# An antibody Fv against a Campylobacterota DUF309 domain-containing protein

The Fv covered a largely helical surface of this DUF309 domain-containing protein. A hydrophobic patch lay under the heavy chain (HC), an exposed phenylalanine and several carboxylates occupied the middle, and a basic edge faced the light chain (LC).

Target sequence: MLSMNEDLEGALKQYIILLDKGEYFDAHEVLEEAWHPLRLNKDPLANLTKGLINGAVAFEHLKRNKSNASEKARKVMTSYEKHKEIYSDEIRYAILFKAACIKIEELKSAYPEVWC

Starting Fv: VH: EVQLVQSGAEVKKPGASVKVSCKASGYTFTDYGMHWVRQAPGQGLEWIGGILLEVGNIIYRRKFQGRVTMTADTSTSTVYMELSSLRSEDTAVYYCARYNEGRFDYWGQGTLVTVSS VL: DVQVTQSPSSLSASVGDRVTITCRSSQSLTSDELPDEVSWYLHKPGKAPQLLIYEIDDRASGVPDRFSGSGSGTDFTLTISSLQPEDFATYYCMQAVFRPLTFGQGTKVEIK

Predicted starting complex, target first:
């Protein structure tokens, strides 16, 4: 069970679970809590984490299906696409980061016309 | 029918702790978050924090960090909020509220906590 | 923290009046990178708060159509098109776009 004291590792586990449940708003919220200290400390993983946050936001736009949902989703997905290239097998929590990116890629493939 | 039923009013002295309960019914308890919001006399609503029950994520507003503990018992569908080192300015009505993707769609009836010497 | 300021702080109105309450945030609450999480609540003394509007302009279940929400950026509005006797209450806006979650200070709507 995860708690408020969870760091980036715990936040990534929660993020993956919430993506699987289609809870994209909650997924972005939990990862954003871990992202703030990374950004303040200029951690090299801050931008990769931000990319995953924006990946979840993209699917939240699609889920709500409000005006210009696909356009908004495409715009924020560019953040994920840019920053996922920070991933390597040598980073902290590489297994969890890889699993999170795989989840975003699986979700992307369910909406192929959105990303064209 | 969604219902959130809170424990009764409390009177405490400064420095004590209070634990307020919120029992949920009428929905799948672990599918939502549960947050706490308070209202001091003559004041507006103030968010304290909450639990995302699906994954057990807990978040506190910074001003309460170190004094507040939120827990849940899934077997009884009950959340608890404990506030320690009470001060007179903690006198308020405390509400639990179901958090649903950025909004509070159902609220408990409120629990008055009075802190006086 | 994102501050949310309501105006007016109070108003007196008659049954049948059109009432407009505004909510202004210290930073934009709408953008492509942010979900639309502005909501409005009705609160009567001795009662639990009640959700009226969520996602800026969506009416909660069971809320009469005289209630409507609108806005973008930093400015958001709750409108009651024809005030009814049961609408005399304090109204709060809330933003959940940024943590901590913050409420406006409230607008008390009183009978004239």
């Amino acid at each position: 069970m995860l708690s408020m004291n969870e760091d980036l590792e715990g936040a990534l586990k929660q993020y993956i679970i919430l993506l699987d449940k289609g809870e994209y708003f909650d997924a972005h919220e939990v990862l954003e809590e871990a992202w703030h200290p990374l950004r303040l400390n200029k951690d090299p993983l801050a931008n990769l984490t931000k990319g995953l946050i924006n990946g979840a936001v993209a699917f939240e736009h699609l889920k709500r299906n409000k005006s210009n949902a696909s356009e908004k989703a495409r715009k924020v997905m560019t953040s994920y696409e840019k920053h996922k290239e920070i991933y390597s097998d040598e980073i902290r929590y590489a297994i969890l980061f890889k699993a999170a990116c795989i989840k975003i890629e699986e979700l992307k493939s369910a909406y192929p016309e959105v990303w064209c | 029918e969604v219902q959130l039923v809170q424990s009764g009013a409390e009177v405490k002295k400064p420095g004590a702790s209070v634990k307020v309960s919120c029992k949920a019914s009428g929905y799948t308890f672990t599918d939502y978050g549960m947050h706490w919001v308070r209202q001091a006399p003559g004041q507006g609503l103030e968010w304290i924090g909450g639990i995302l029950l699906e994954v057990g994520n807990i978040i506190y507003r910074r001003k309460f960090q170190g004094r507040v503990t939120m827990t849940a018992d899934t077997s009884t569908s009950t959340v608890y909020m404990e506030l320690s080192s009470l001060r007179s300015e903690d006198t308020a009505v405390y509400y639990c509220a179901r958090y649903n993707e950025g909004r509070f769609d159902y609220w408990g009836q409120g629990t008055l906590v009075t802190v006086s010497s | 923290d994102v501050q949310v300021t309501q105006s007016p702080s109070s108003l007196s109105a008659s049954v049948g009046d059109r009432v407009t309450i505004t909510c202004r945030s210290s930073q934009s609450l709408t953008s492509d990178e942010l979900p639309d999480e502005v909501s409005w609540y009705l609160h009567k003394p001795g009662k639990a708060p009640q959700l009226l509007i969520y996602e800026i302009d969506d009416r909660a279940s069971g809320v009469p159509d005289r209630f409507s929400g609108s806005g973008s950026g930093t400015d958001f509005t709750l409108t009651i098109s024809s005030l009814q006797p049961e609408d005399f209450a304090t109204y709060y806006c809330m933003q959940a776009v940024f943590r901590p979650l913050t409420f406006g200070q409230g607008t008390k709507v009183e009978i004239k």

All structures and binding changes came from computational prediction, not from experiments. Binder residues are marked HC or LC, and unmarked residues belong to the target. Numbering is sequential along each chain, not by an antibody scheme.

## The hydrophobic patch and central phenylalanine

The first variant combined HC L52H with LC D58S. The leucine had rested against L18 and D26, and the aspartate had formed a salt bridge with K66. The calculation disfavored the pair. HC H52 hydrogen-bonded to D26 but left L18, while LC S58 only grazed K66, so either loss could have been responsible.

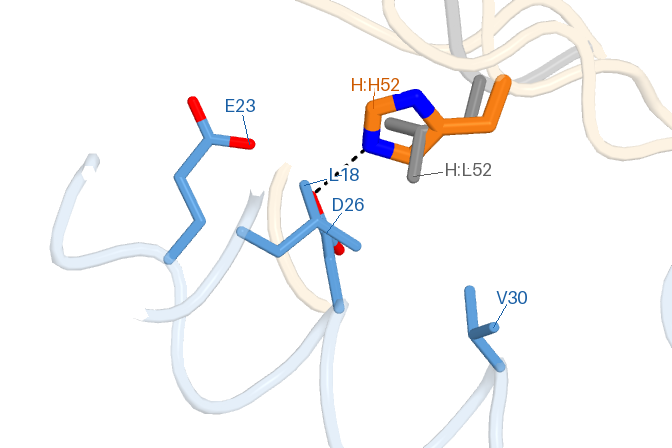
HC L52H beside L18 and D26, with the old side chain gray, the new one orange and target residues blue. Here and below, any dashes link polar atoms that lie close in one sampled model; the text counts only contacts that most of the models share.

HC G102F replaced a CDR-H3 glycine that just brushed F25. It was predicted to impair binding severely. No reliable complex emerged, possibly because the loop had no room for a ring.

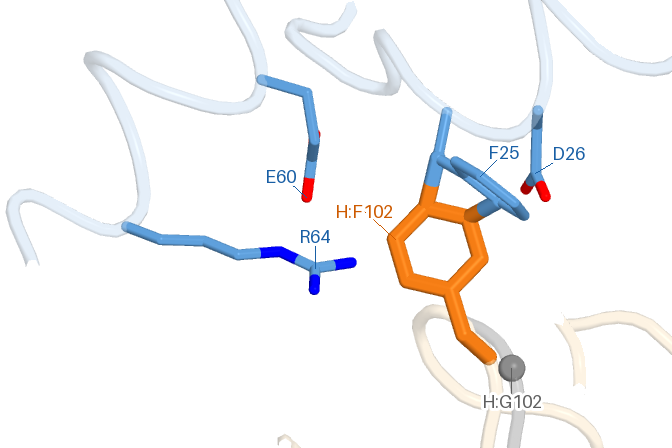
HC G102F with F25, D26, E60 and R64.

HC I58W and HC Y99L altered an isoleucine touching M4 and a tyrosine that lay against F25 and hydrogen-bonded to E29. This variant was far inferior by the score, and its placement was uncertain. Loss of the central aromatic was a plausible cause, though the tryptophan could also have contributed.

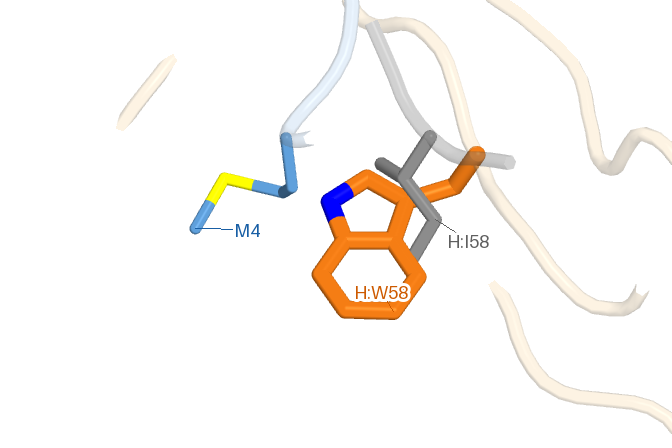
HC I58W beside M4.

HC L52F, made alone, enlarged the side chain against L18 and D26. The calculation strongly disfavored it and gave no dependable binding geometry. Together with the histidine variant, this suggested that the site fitted leucine better than a rigid ring.

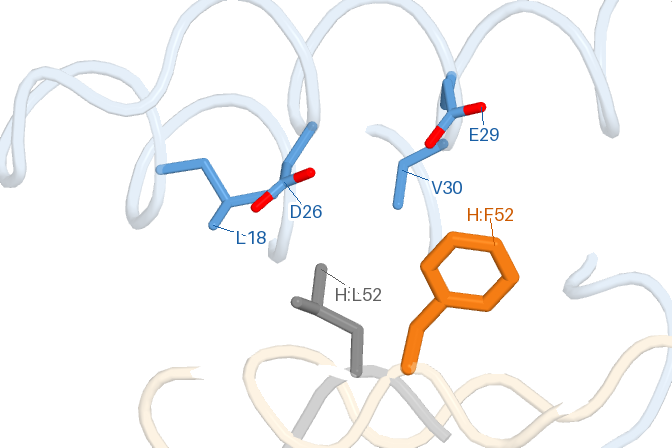
HC L52F with L18, D26, E29 and V30.

## The basic edge and polar contacts

HC G56I changed a glycine at the fringe of Q14, and the accompanying LC E55N neutralized a glutamate paired with R64 and K66. Predicted binding was about the same, so the starting Fv remained the parent. HC I56 made little contact, while LC N55 hydrogen-bonded to R64 and kept a backbone hydrogen bond with K66, apparently making the charge dispensable.

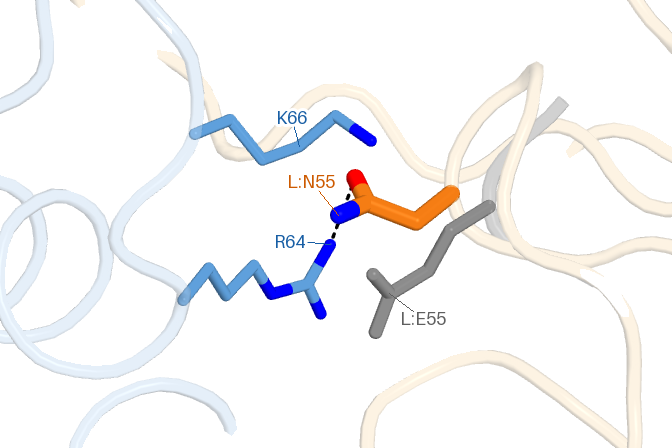
LC E55N beside R64 and K66.

In the next variant, HC N57L replaced an asparagine that hydrogen-bonded to Q14 and touched V30, and LC D58Y replaced an acidic partner of K66. The combination was inferior by the score. Leucine met N5 and V30, and tyrosine lay along K66, but this packing probably did not repay the lost polar bonds.

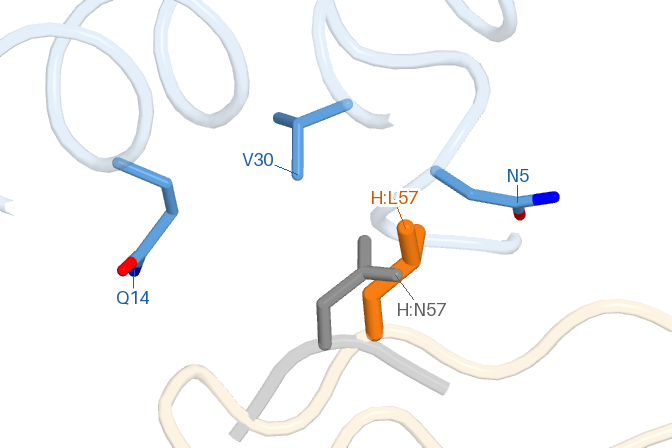
HC N57L with N5, Q14 and V30.

HC Y99N removed the ring contacting F25 and E29, while LC R99Y removed the arginine bridging E29 and E33. Binding was predicted to suffer greatly. The complex could not be modelled reliably, perhaps because E29 had lost both partners at once.

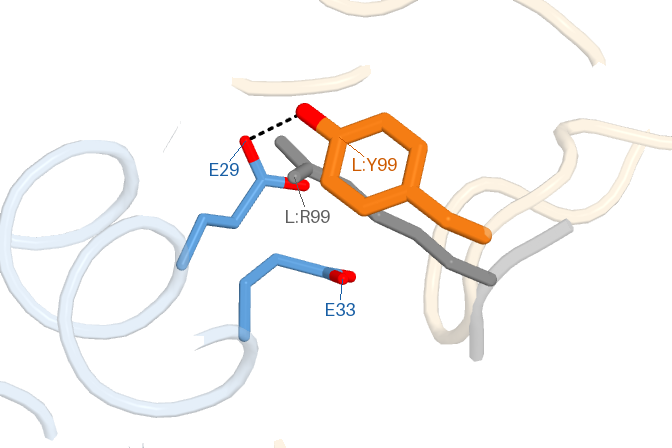
LC R99Y beside E29 and E33.

HC V55T was paired with LC E37N. The valine had nestled among Q14, I17 and L18, and the glutamate had touched F25 and paired with R64. The variant was heavily disfavored by the calculation and had no trustworthy pose. A hydroxyl in the hydrophobic patch may have been costly, but its effect was not isolated.

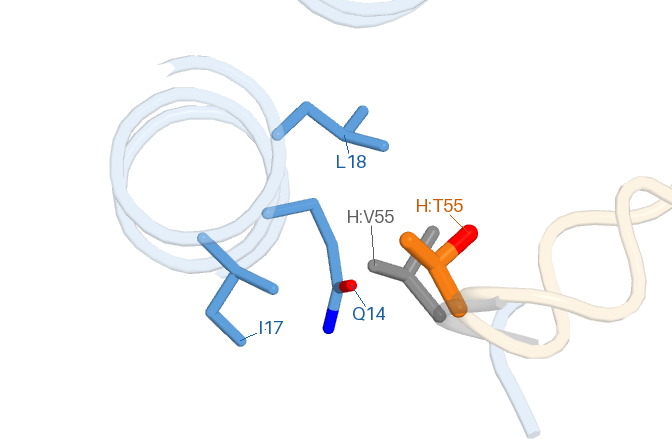
HC V55T among Q14, I17 and L18.

## The acidic center and its flanks

HC E54L replaced a glutamate that touched L18 and sat near E23 and D26, while LC L34K replaced a leucine that skimmed H61. The pair was predicted to improve binding greatly and became the parent. HC L54 leaned on K21, LC K34 formed a salt bridge with E32, and LC E33 gained one with K50. Relief of charge repulsion and the new ion pairs could both have helped.

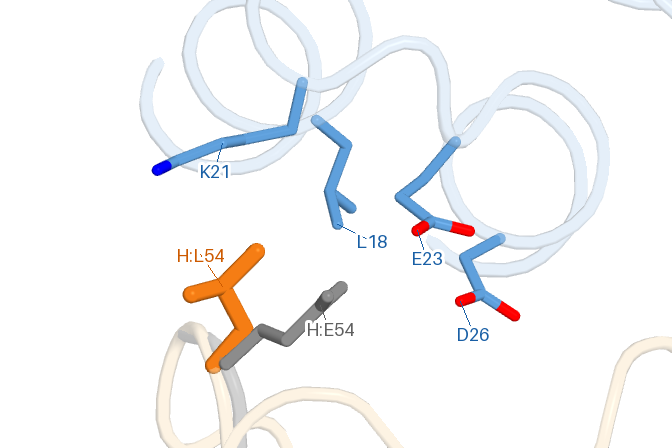
HC E54L with L18, K21, E23 and D26.

On this parent, HC N57M changed the asparagine now bonded to both Q14 and E33, and HC G102Y changed the glycine near F25. The result was far inferior by the score, with no credible pose. Both variants with a ring at HC 102 had thus fared alike, suggesting crowding, although the methionine may have added to the cost.

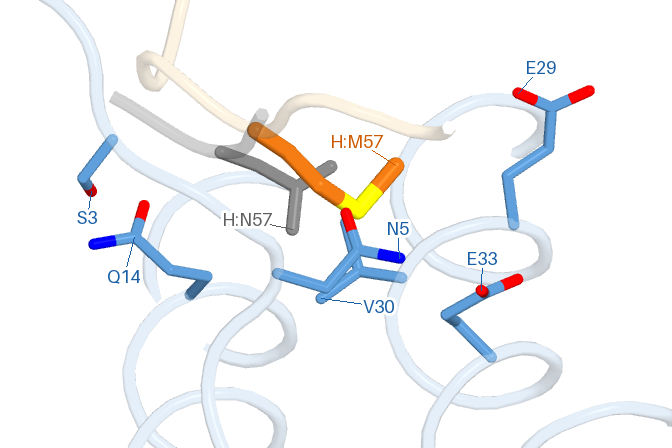
HC N57M with N5, Q14, V30 and E33.

HC Y99W and LC E55W put tryptophans in place of the tyrosine on F25 and E29 and the glutamate pairing with R64 and K66. The calculation showed no clear preference, and neither was kept. HC W99 still covered F25 and hydrogen-bonded to D26 instead of E29. LC W55 retained the R64 packing and the backbone bond with K66. Those preserved contacts may have been sufficient.

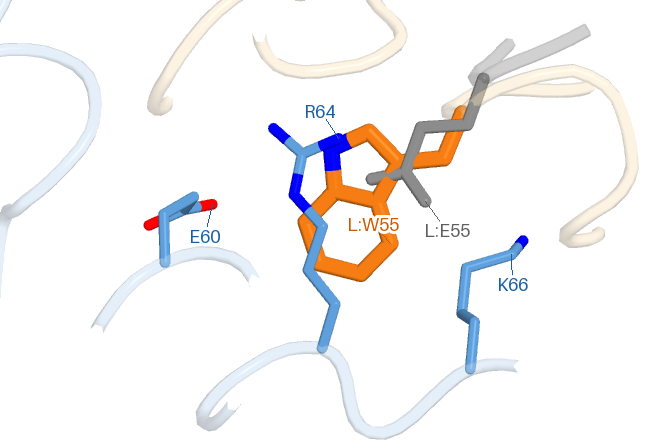
LC E55W with E60, R64 and K66.

## CDR-L1 around H61

LC D32S shortened an aspartate that touched K72, paired with K75 and made a backbone hydrogen bond with H61. Predicted binding hardly moved, and the parent was retained. Serine preserved everything but the salt bridge, which seemed expendable or was offset by a new one between LC D36 and K72.

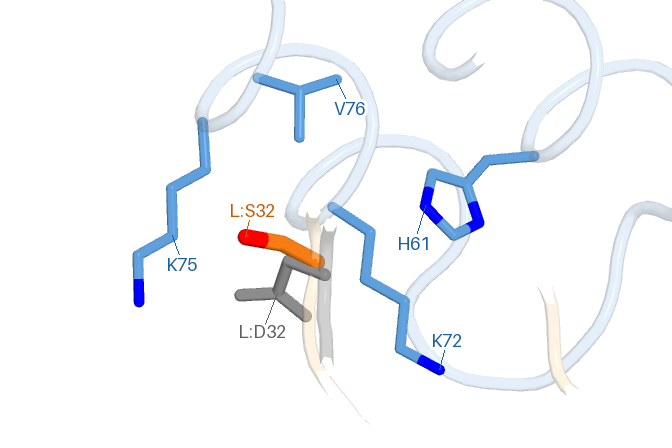
LC D32S with H61, K72 and K75.

LC D32W changed the same aspartate, alongside LC P35W at a proline seated against F25, H28, V57 and E60. Together they were predicted to impair binding. LC W35 additionally reached H61 and R64, but LC W32 lacked the K75 salt bridge, and LC D36 lost its backbone bond with R64. The added bulk or the missing proline may have distorted the loop.

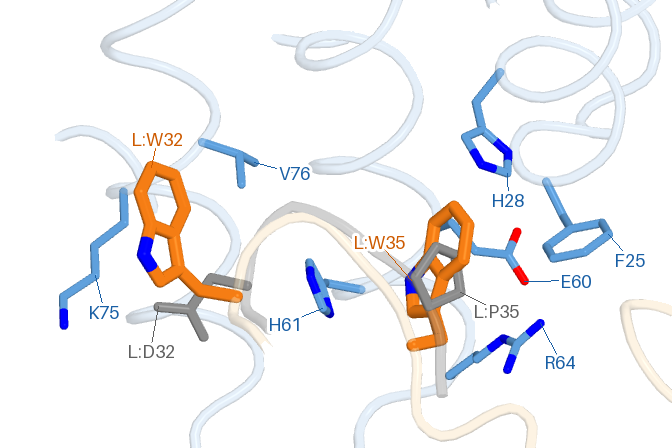
LC P35W and LC D32W with F25, H28, H61, R64 and K75.

## The charged stretch from E60 to K66

HC E101R reversed the charge of a residue that touched F25 and paired with K63 but lay near E23 and E60. The calculation favored it, and it was carried forward. Arginine formed a salt bridge with E60 and a backbone hydrogen bond with R64, while resting on F25 and K63. These gains apparently outweighed its proximity to the positive charges of K63 and R64.

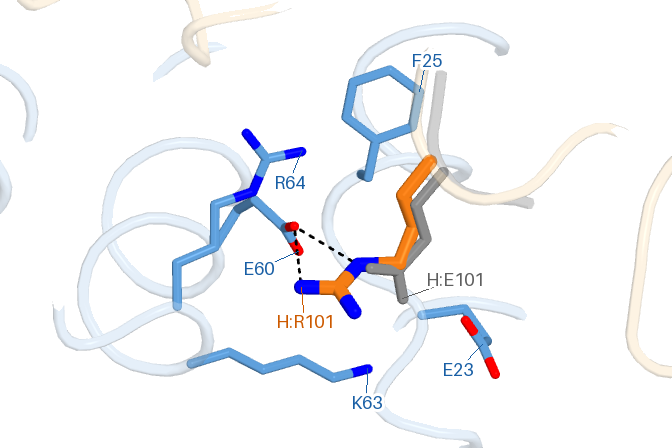
HC E101R with E23, F25, E60, K63 and R64.

LC E37T shortened a glutamate that by then contacted only F25, and LC D58E lengthened an acid paired with K66. This variant was superior by the score and became the parent. Threonine kept the F25 contact, and LC E58 added packing against K66 to the salt bridge, although LC K34 lost its bridge to E32. Longer reach at LC 58 or removal of an unpaired charge at LC 37 could have explained the gain.

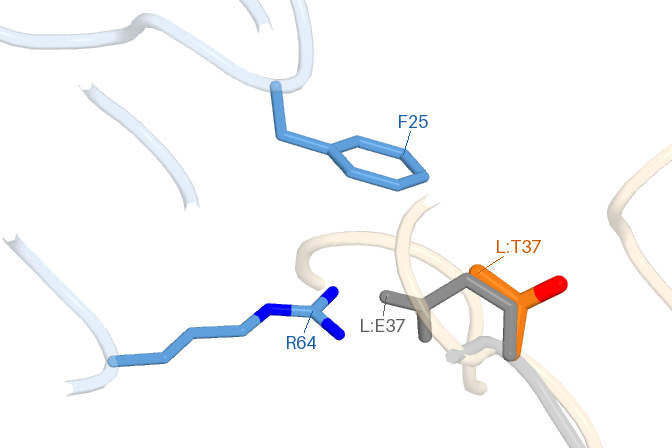
LC E37T beside F25 and R64.

## The rim under CDR-H2

HC L54F enlarged the leucine lying against K21. The score was essentially level, and leucine stayed. The ring also reached I17, but the extra hydrophobic contact seemed to add little.

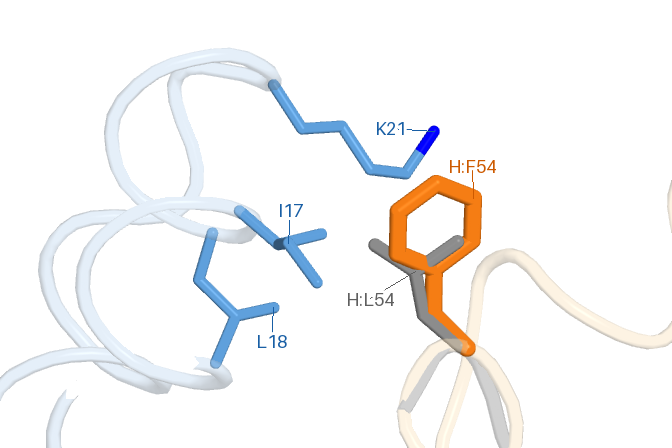
HC L54F with I17, L18 and K21.

HC N57R replaced the asparagine bonded to Q14 and E33, and HC N100Y replaced one without a stable target contact. Predicted binding was little changed, and neither was adopted. HC R57 kept the Q14 hydrogen bond and formed a salt bridge with E33, probably filling the same polar role, while HC Y100 only brushed E23 and K63.

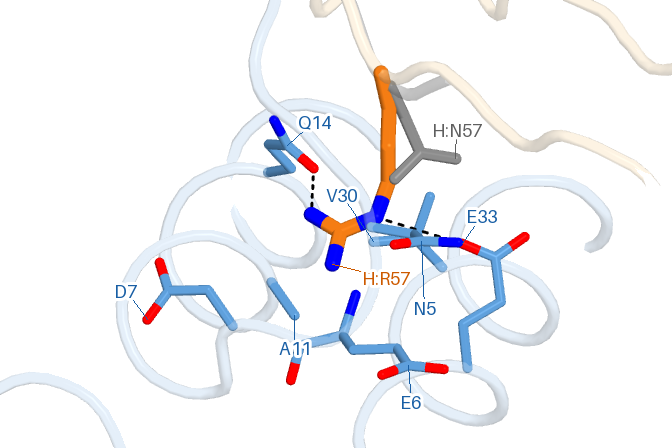
HC N57R with N5, Q14, V30 and E33.

## The interface as a whole

The best design carried HC E54L, HC E101R, LC L34K, LC E37T and LC D58E. Its interface was confidently modelled, and it was predicted to bind far better than the starting Fv.

Its sequence: VH: EVQLVQSGAEVKKPGASVKVSCKASGYTFTDYGMHWVRQAPGQGLEWIGGILLLVGNIIYRRKFQGRVTMTADTSTSTVYMELSSLRSEDTAVYYCARYNRGRFDYWGQGTLVTVSS VL: DVQVTQSPSSLSASVGDRVTITCRSSQSLTSDEKPDTVSWYLHKPGKAPQLLIYEIDERASGVPDRFSGSGSGTDFTLTISSLQPEDFATYYCMQAVFRPLTFGQGTKVEIK

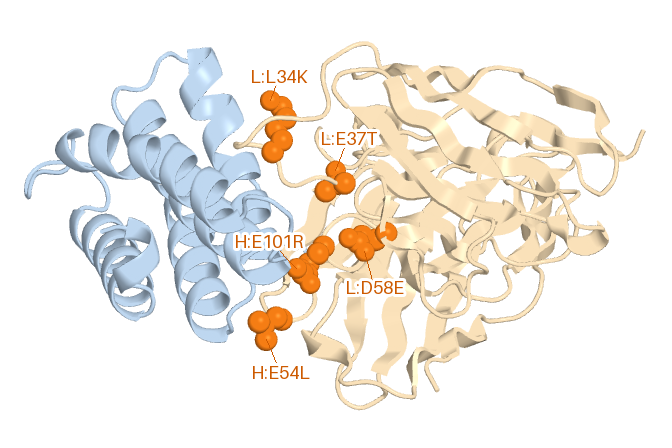
The final complex, with the target pale blue, the binder pale orange and the mutated side chains as orange spheres.

The predictions favored aliphatic residues at HC 52 and HC 55 against L18, a hydrophobic residue over an acid at HC 54, and a hydrogen-bonding side chain at HC 57 for Q14 and E33. In the center, the preferred designs held an aromatic at HC 99 and proline at LC 35 against F25, with arginines at LC 99 for E29 and E33 and at HC 101 for E60. Toward the basic edge, they combined threonine at LC 37 with glutamate at LC 58 for K66, whereas charge at LC 32 and LC 55 appeared optional.

The calculation argued against rings at HC 52 and HC 102, paired tryptophans in CDR-L1, and loss of the acid at LC 58. Many of these preferences rested on double mutations, so the clearest were those tested alone: leucine over phenylalanine at HC 52, glycine over phenylalanine at HC 102, and arginine over glutamate at HC 101.